Designing a minibinder for an RrF2 family transcriptional regulator

The binder covers a mostly helical surface on an RrF2 family transcriptional regulator from Lichenihabitans. One stretch of target helix offers alanines and other uncharged side chains, with lysine and aspartates around them, and neighbouring parts of the fold add arginines. The binder, 71 residues long, lays its first two helices across this surface. All structures and binding effects here come from computation, not experiment.

Target sequence: MLSRRTLFAIAAVLDTARLARSKPLPAKSLAARHDVAPRQFESLLQILVRADILKSLRGPHGGYELARERRRISLGDIARAIDTAKADPKIDSAPPSRLLGDVIKPTIADATAAFLDRLDQTTIEDLCRRADALGIDADETTMADFHI

Starting binder: SNFLLEIFAAGIEQNKDGKDRKFLRRILRQLKRIWEALQRKKKSGVDPKEIEKQIKEAEELIKRAKEILAQ

Predicted structure:
């Protein structure tokens, strides 16, 4: 559930929200900001596009922009979209034990639902306001635009 | 398969007596958000048979949770 992929996905959406105000943000710009190989970052961005969190635009002025308003994208939306742990055929195909099915999974269900509920209460707009208040990227001419 | 649907299904069945209503309402809320996320994925056209299967699973779990909360 919580993973480095999820953190980088949140970072990508937050950067897009803050930097792609008048034109889409190229994938290379996003990847460079986080010191991530562009190819690995592209797979993450495509997951977000399929989830209708980002949209991609083709052409020489292409890149990424938000598919929804920043106040309508929660951290829970991003976590649900990215949580695609690769299946282990031996584990996933095994018959469930009573310990796993009756004890472990219900217990994890409670914790997972509470975790997602908490993330659902924080939006990309909230994170934009926090980043602005902390002066992140304040030395650049990319500070918050009143009409973003 | 969808791991969130799997663990929430187990959570619903362990609480089928309906006594832990706060937990069941939390799971129901998350199942509705998963259903919404799956509907958005469906629009992308990627893996349509698997997405439709997961939508049906989510709808059955939502129905089950509502039935338990109604008793």
């Amino acid at each position: 559930m919580l993973s480095r992929r999820t953190l980088f996905a949140i970072a990508a959406v937050l950067d897009t929200a803050r930097l792609a105000r008048s034109k889409p943000l190229p994938a290379k710009s996003l990847a460079a900001r986080h010191d991530v190989a562009p190819r690995q970052f592209e797979s993450l961005l495509q997951i977000l596009v399929r989830a209708d969190i980002l949209k991609s635009l083709r052409g020489p002025h292409g890149g990424y922009e938000l598919a929804r308003e920043r106040r309508r994208i929660s951290l829970g939306d991003i976590a649900r979209a990215i949580d695609t742990a690769k299946a282990d055929p031996k584990i996933d195909s095994a018959p469930p034990s009573r310990l796993l099915g009756d004890v472990i999974k219900p217990t994890i269900a409670d914790a997972t639902a509470a975790f997602l509920d908490r993330l659902d209460q924080t939006t990309i707009e909230d994170l934009c306001r926090r980043a602005d208040a902390l002066g992140i990227d304040a030395d650049e001419t990319t500070m918050a635009d009143f009409h973003i | 398969s969808n791991f969130l649907l799997e663990i929430f299904a187990a959570g619903i069945e362990q609480n089928k007596d309906g006594k832990d209503r706060k937990f069941l309402r939390r799971i129901l809320r998350q199942l509705k958000r998963i259903w919404e996320a799956l509907q958005r994925k469906k629009k992308s056209g990627v893996d349509p048979k698997e997405i439709e299967k997961q939508i049906k699973e989510a709808e059955e779990l939502i129905k089950r949770a509502k039935e338990i909360l109604a008793q």

Each candidate is made from the best design so far, called the parent, and compared with it. Replacements are always in the binder.

Candidate 1. Three replacements come together in the second helix: Phe23 to Tyr, Arg33 to Gly and Ile34 to Val. Phe23 rests on the target's Ala109 and Asp110, Arg33 lies against its Arg80 and forms a salt bridge with Asp120, and Ile34 grazes Arg80. Is this candidate a poorer binder than the parent? Prediction: Yes, a poorer binder. Tyr23 keeps Asp110 and hydrogen bonds to the target backbone at Pro106, while Gly33 and Val34 only brush Arg80. Losing the salt bridge and putting flexible glycine in a helix may outweigh the new contacts, but the three effects cannot be separated.

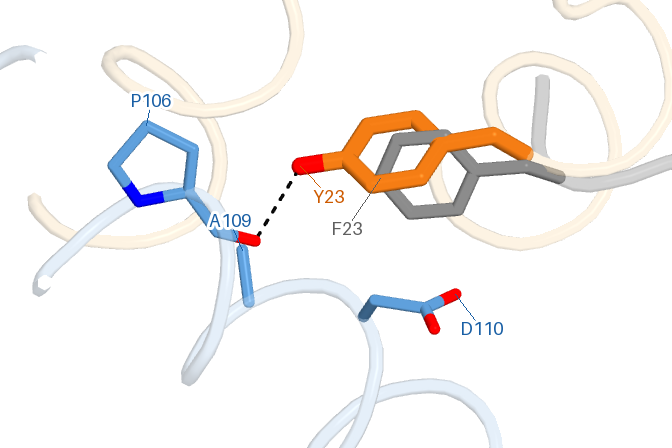
Phe23 to Tyr beside Pro106, Ala109 and Asp110, with the old side chain gray, the new one orange and target residues blue. These views use one predicted model apiece and draw its polar contacts as dashes; the text follows the consensus of the predictions, so the two can differ.

Candidate 2. Phe8 to Ala replaces a first-helix ring that covers the target's Ala109, Thr112 and Ala113. Explain whether the candidate gains or loses affinity compared with the parent. Prediction: It loses affinity. Ala8 makes no lasting contact, and the binder's Ile7 lets go of Thr112. Such small target side chains probably leave room that takes a large hydrophobic partner to fill.

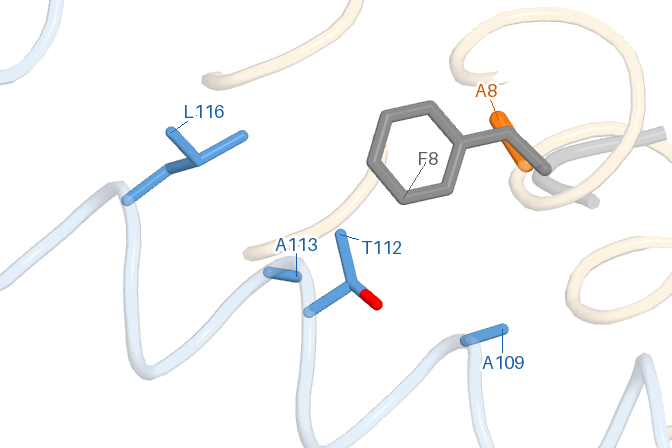
Phe8 to Ala, with the target's Ala109, Thr112, Ala113 and Leu116.

Candidate 3. The replacements are Leu4 to Ile, Phe8 to Gln and Ala10 to Gln. Leu4 touches the target's Met1, Arg80 and Leu116, Phe8 covers Ala109, Thr112 and Ala113, and Ala10 sits against Lys105 and Pro106. Would these be a gain or a loss for binding? Prediction: A large loss. The complex cannot be modelled reliably, so the new contacts are unknown. Two polar side chains may disrupt the first helix's nonpolar face, though no single replacement can be blamed.

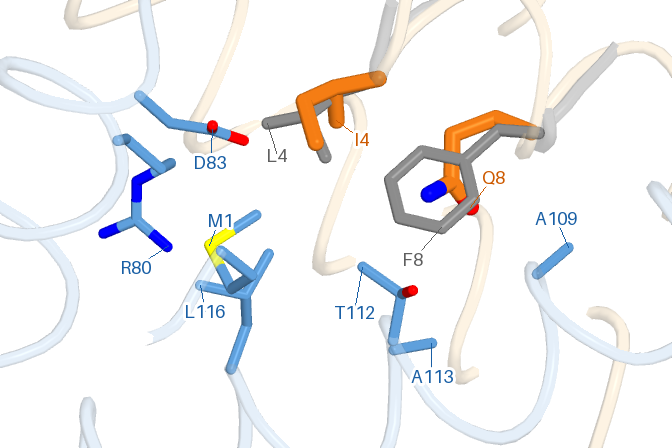
Leu4 to Ile and Phe8 to Gln, laid onto the parent's pose near the target's Met1, Arg80, Ala109, Thr112, Ala113 and Leu116.

Candidate 4. Gln14 to Gly removes a first-helix side chain that leans on the target's Pro106. Does this make a poorer binder than the parent? Prediction: Yes, a poorer one. Gly14 has no steady hold on the target, and the binder's Ile7 loses Thr112. The cost may come from uncovering the proline, loosening the helix, or both.

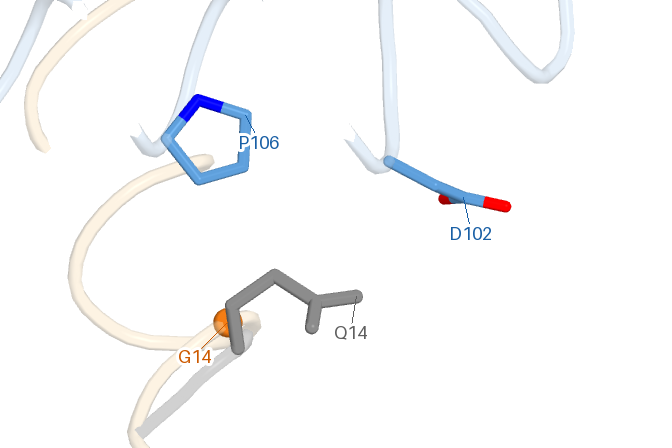
Gln14 to Gly, with the target's Asp102 and Pro106.

Candidate 5. Leu4 to Arg changes the residue near the start of the first helix that meets the target's Met1, Arg80 and Leu116. Does the candidate gain or lose affinity? Prediction: It loses affinity. Arg4 hydrogen bonds to the target backbone at Ala79 but gives up leucine's packing. One polar bond seems a poor exchange for hydrophobic contact, especially with a positive charge placed near Arg80.

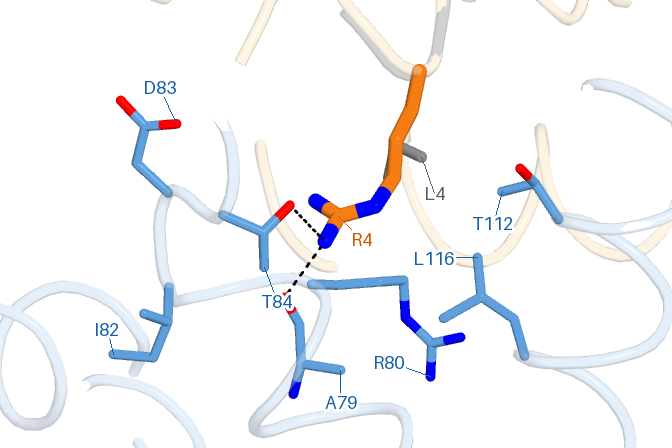
Leu4 to Arg among target residues including Ala79, Arg80, Asp83 and Leu116.

Candidate 6. Leu4 to Asn and Phe8 to His accompany Gln30 to Met. Leu4 and Phe8 together cover target residues including Ala109, Thr112, Ala113 and Leu116. Gln30, in the second helix, hydrogen bonds to Arg80, Asp117 and Asp120 while touching Ala113 and Leu116. Would this be a gain or a loss for binding? Prediction: A large loss. No dependable binding arrangement emerges. Two hydrophobic residues become polar, and methionine cannot reproduce glutamine's hydrogen bonds; any of these changes could contribute.

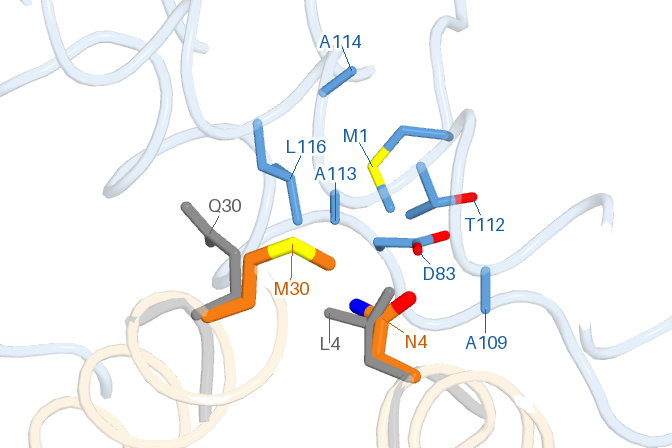
Gln30 to Met and Leu4 to Asn, superimposed on the parent's pose near the target's Met1, Asp83, Ala113 and Leu116.

Candidate 7. Ala10 to Glu changes the small residue lying against the target's Lys105 and Pro106. Is the candidate a poorer binder than the parent? Prediction: Yes, it is poorer. Glu10 keeps both contacts and adds Gly101, but comes close to the target's Asp102 and forms no salt bridge with Lys105. Repulsion between the two acids is a likely explanation.

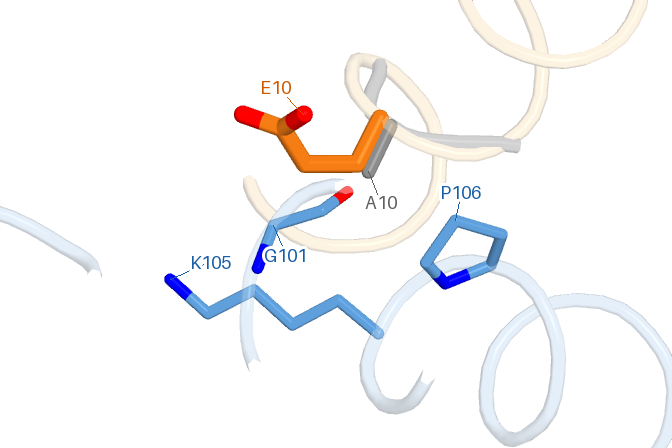
Ala10 to Glu, with the target's Gly101, Lys105 and Pro106.

Candidate 8. Arg33 to Tyr replaces a residue that pairs with the target's Asp120 while lying close to the like charge of Arg80. Explain whether affinity is gained or lost. Prediction: Affinity is lost. Tyr33 touches both target residues but cannot form the salt bridge. Attraction to Asp120 apparently matters more than relief from repulsion by Arg80.

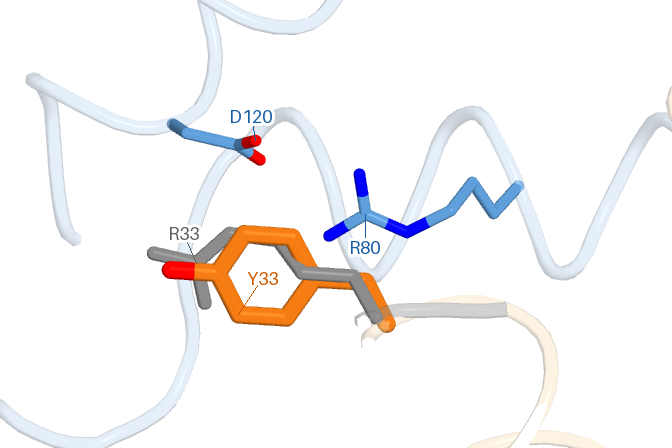
Arg33 to Tyr, with the target's Arg80 and Asp120.

Candidate 9. Arg29 to Ser shortens a second-helix residue whose one contact is a salt bridge with the target's Asp117. Would that be a gain or a loss for binding? Prediction: A loss. Short, neutral Ser29 keeps no steady contact. The bridge seems useful even though the binder's Arg26 also pairs with that aspartate.

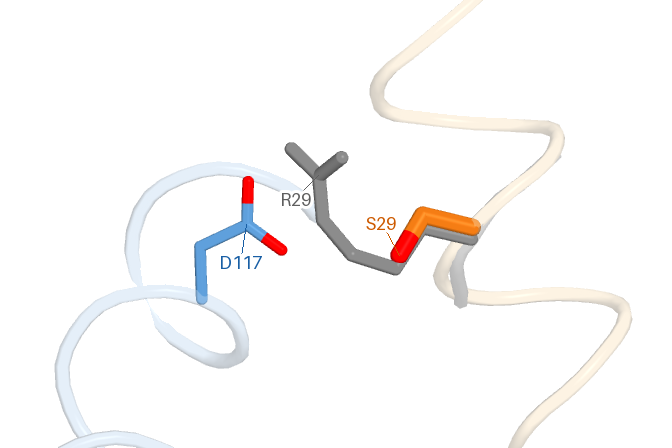
Arg29 to Ser, with the target's Asp117.

Candidate 10. Ile7 to Gln changes a first-helix residue nestled against the target's Lys105, Ile108, Ala109 and Thr112. Is the result a poorer binder than the parent? Prediction: Yes, a poorer binder. Gln7 retains Ala109 and hydrogen bonds to Thr112, but leaves Lys105 and Ile108. This spot probably prefers a nonpolar side chain, since the new bond may not repay the cost of taking an amide out of water.

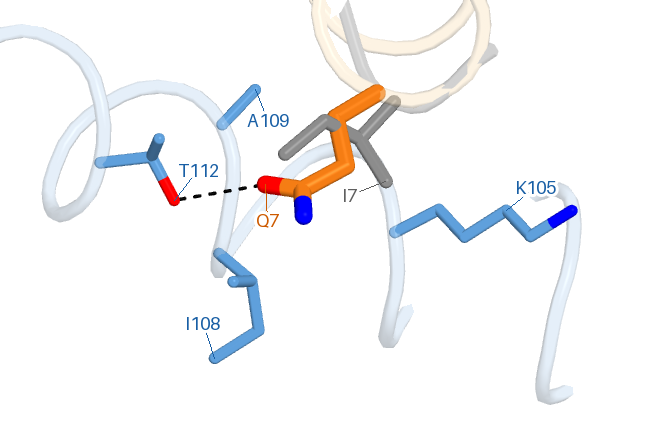
Ile7 to Gln, with the target's Lys105, Ile108, Ala109 and Thr112.

Candidate 11. Phe8 to Leu, Ala10 to Ser and Arg33 to His are combined. In the parent, Phe8 covers the target's Ala109, Thr112 and Ala113, Ala10 meets Lys105 and Pro106, and Arg33 touches Arg80 and bridges to Asp120. Does the candidate gain or lose affinity? Prediction: It loses a great deal. Leu8 only skims the alanines, Ser10 keeps the old contacts, and His33 offers Asp120 a hydrogen bond in place of the salt bridge. Thinner packing and weaker charge pairing may add up, but their shares are unknown.

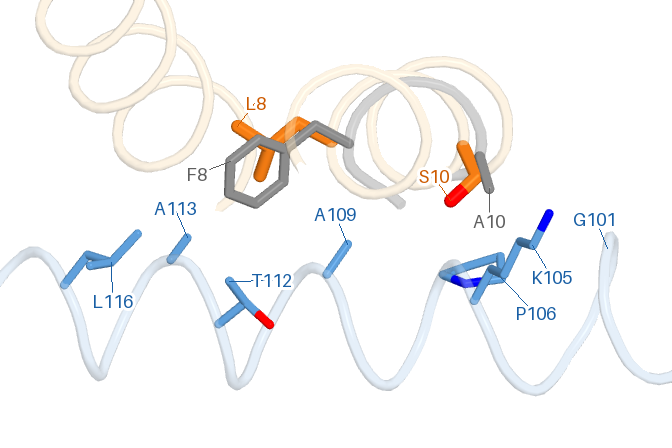
Ala10 to Ser and Phe8 to Leu, with target residues including Lys105, Pro106, Ala109, Thr112 and Ala113.

Candidate 12. The second helix receives Phe23 to Leu, Ile34 to Gln and Lys41 to Val. Phe23 rests on the target's Ala109 and Asp110, Ile34 grazes Arg80, and Lys41 just reaches Arg50 and Ala51. Would these be a gain or a loss for binding? Prediction: A gain, and this candidate becomes the parent. Leu23 keeps Asp110, Gln34 hydrogen bonds to Thr84, and Val41 remains marginal. The binder's Leu4 also picks up Asp83, while Ile7 loses Thr112 and Phe8 loses Ala109. The new hydrogen bond is a plausible help, but credit belongs to the set.

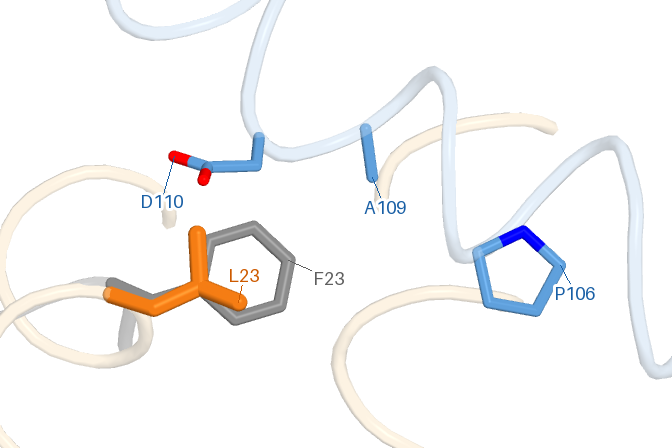
Phe23 to Leu, with the target's Pro106, Ala109 and Asp110.

Candidate 13. Val46 to Gln alters a binder loop residue that touches the target's Arg50. Is this a poorer binder than the new parent? Prediction: Yes, a poorer binder. Gln46 still touches Arg50, so the contacts do not explain the difference.

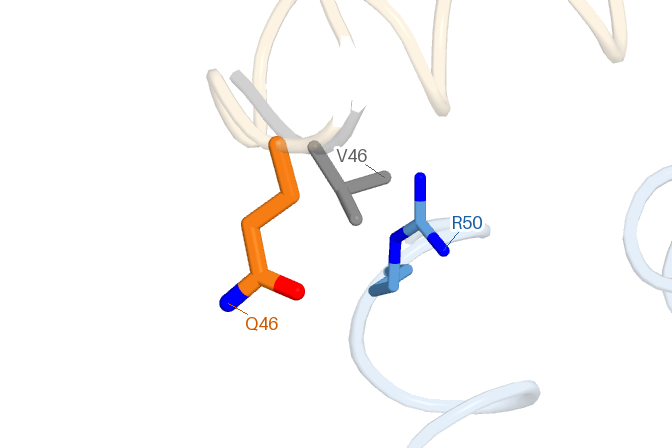
Val46 to Gln, with the target's Arg50.

Candidate 14. Glu6 to Asp shortens the first-helix acid that forms a salt bridge with the target's Lys105. Explain whether the candidate gains or loses affinity. Prediction: It gains affinity and becomes the parent. Asp6 keeps the bridge and also packs against the lysine. The binder's Ile7 leaves Lys105 but regains Thr112, and Phe8 regains Ala109. The shorter acid may let the helix settle more snugly.

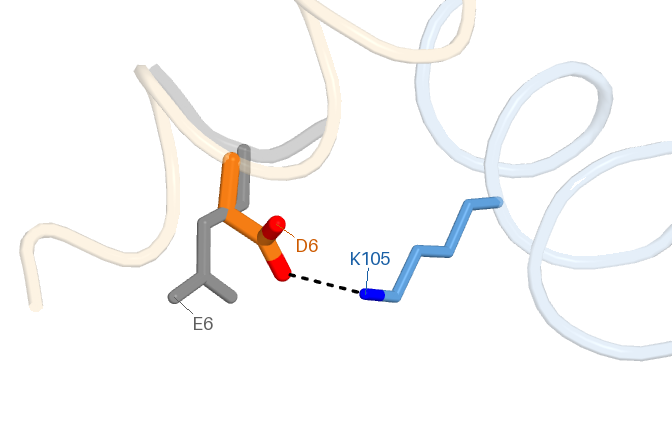
Glu6 to Asp, with the target's Lys105.

Candidate 15. Val41 to Met lengthens a side chain that only brushes the target's Arg50 and Ala51. Would this be a gain or a loss for binding? Prediction: A loss. Met41 packs against Ala51, Ala81 and Thr84, so the added contact leaves the outcome unexplained. Restraining a long, flexible side chain might cost more than it returns.

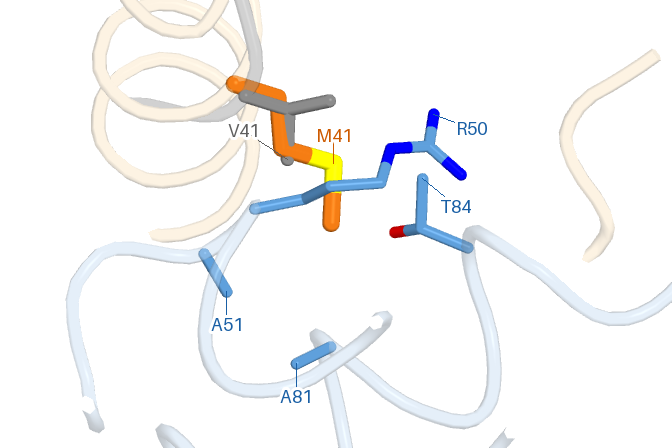
Val41 to Met, with the target's Arg50, Ala51, Ala81 and Thr84.

Candidate 16. Arg26 to Glu reverses the charge of a second-helix residue that lies across the target's Ala113 and Ala114 and pairs with Asp117. Is the candidate a poorer binder than the parent? Prediction: Yes, a far poorer one. Glu26 loses those contacts and sits near the target's Asp110, and the binder's Gln30 loses its hydrogen bond to Asp117. Attraction probably turns into repulsion on this acidic stretch.

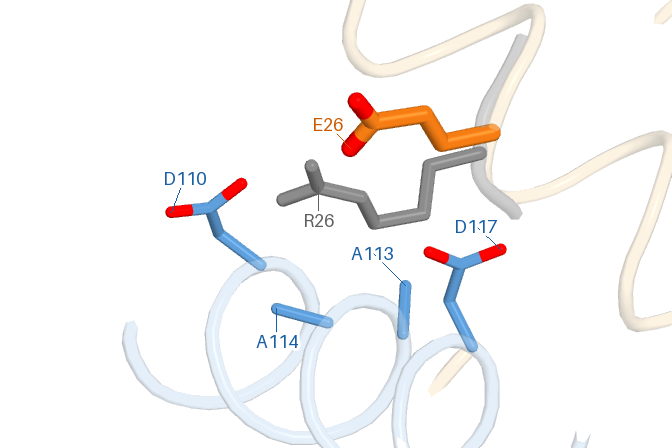
Arg26 to Glu, with the target's Asp110, Ala113, Ala114 and Asp117.

Candidate 17. Ile7 to Val trims the residue now touching the target's Ile108, Ala109 and Thr112. Does the candidate gain or lose affinity? Prediction: Neither; affinity is about the same, and the parent stays. Val7 contacts Lys105 and Ala109. Set beside the glutamine result, this suggests that nonpolar character matters more here than exact size.

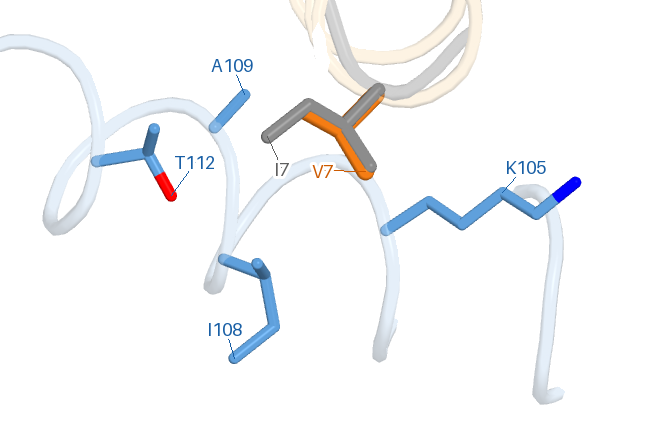
Ile7 to Val, with the target's Lys105, Ile108, Ala109 and Thr112.

The best design overall is candidate 14, carrying Glu6 to Asp, Phe23 to Leu, Ile34 to Gln and Lys41 to Val. It is predicted to bind far better than the starting design, and its interface is modelled with confidence.

Final binder: SNFLLDIFAAGIEQNKDGKDRKLLRRILRQLKRQWEALQRVKKSGVDPKEIEKQIKEAEELIKRAKEILAQ

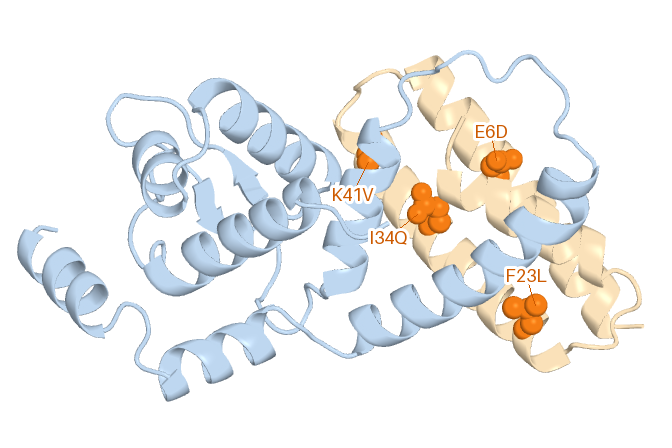
The whole final complex, with the target pale blue, the binder pale orange and the side chains that differ from the start as orange spheres.

What does this target want from a binder? On the first helix, the predictions favor a hydrophobic face over the target's Ile108, Ala109, Thr112, Ala113 and Leu116: leucine at binder position 4, isoleucine or valine at 7 and a large phenylalanine ring at 8. Near the target's Lys105 and Pro106, they favor the short acid Asp6, a small Ala10 and a retained Gln14.

On the second helix, they favor Arg26, Arg29 and Arg33 facing the target's Asp117 and Asp120. Gln30 hydrogen bonds among these residues, although it is never tested alone. Leu23, Gln34 and Val41 are favored as a group, and the loop does better with valine than glutamine at 46.

The predictions argue against acids at binder positions 10 and 26, against trading the first helix's hydrophobic packing for a hydrogen bond, and against giving up the arginine salt bridges. Extra contact alone, as with Met41, does not ensure better predicted binding.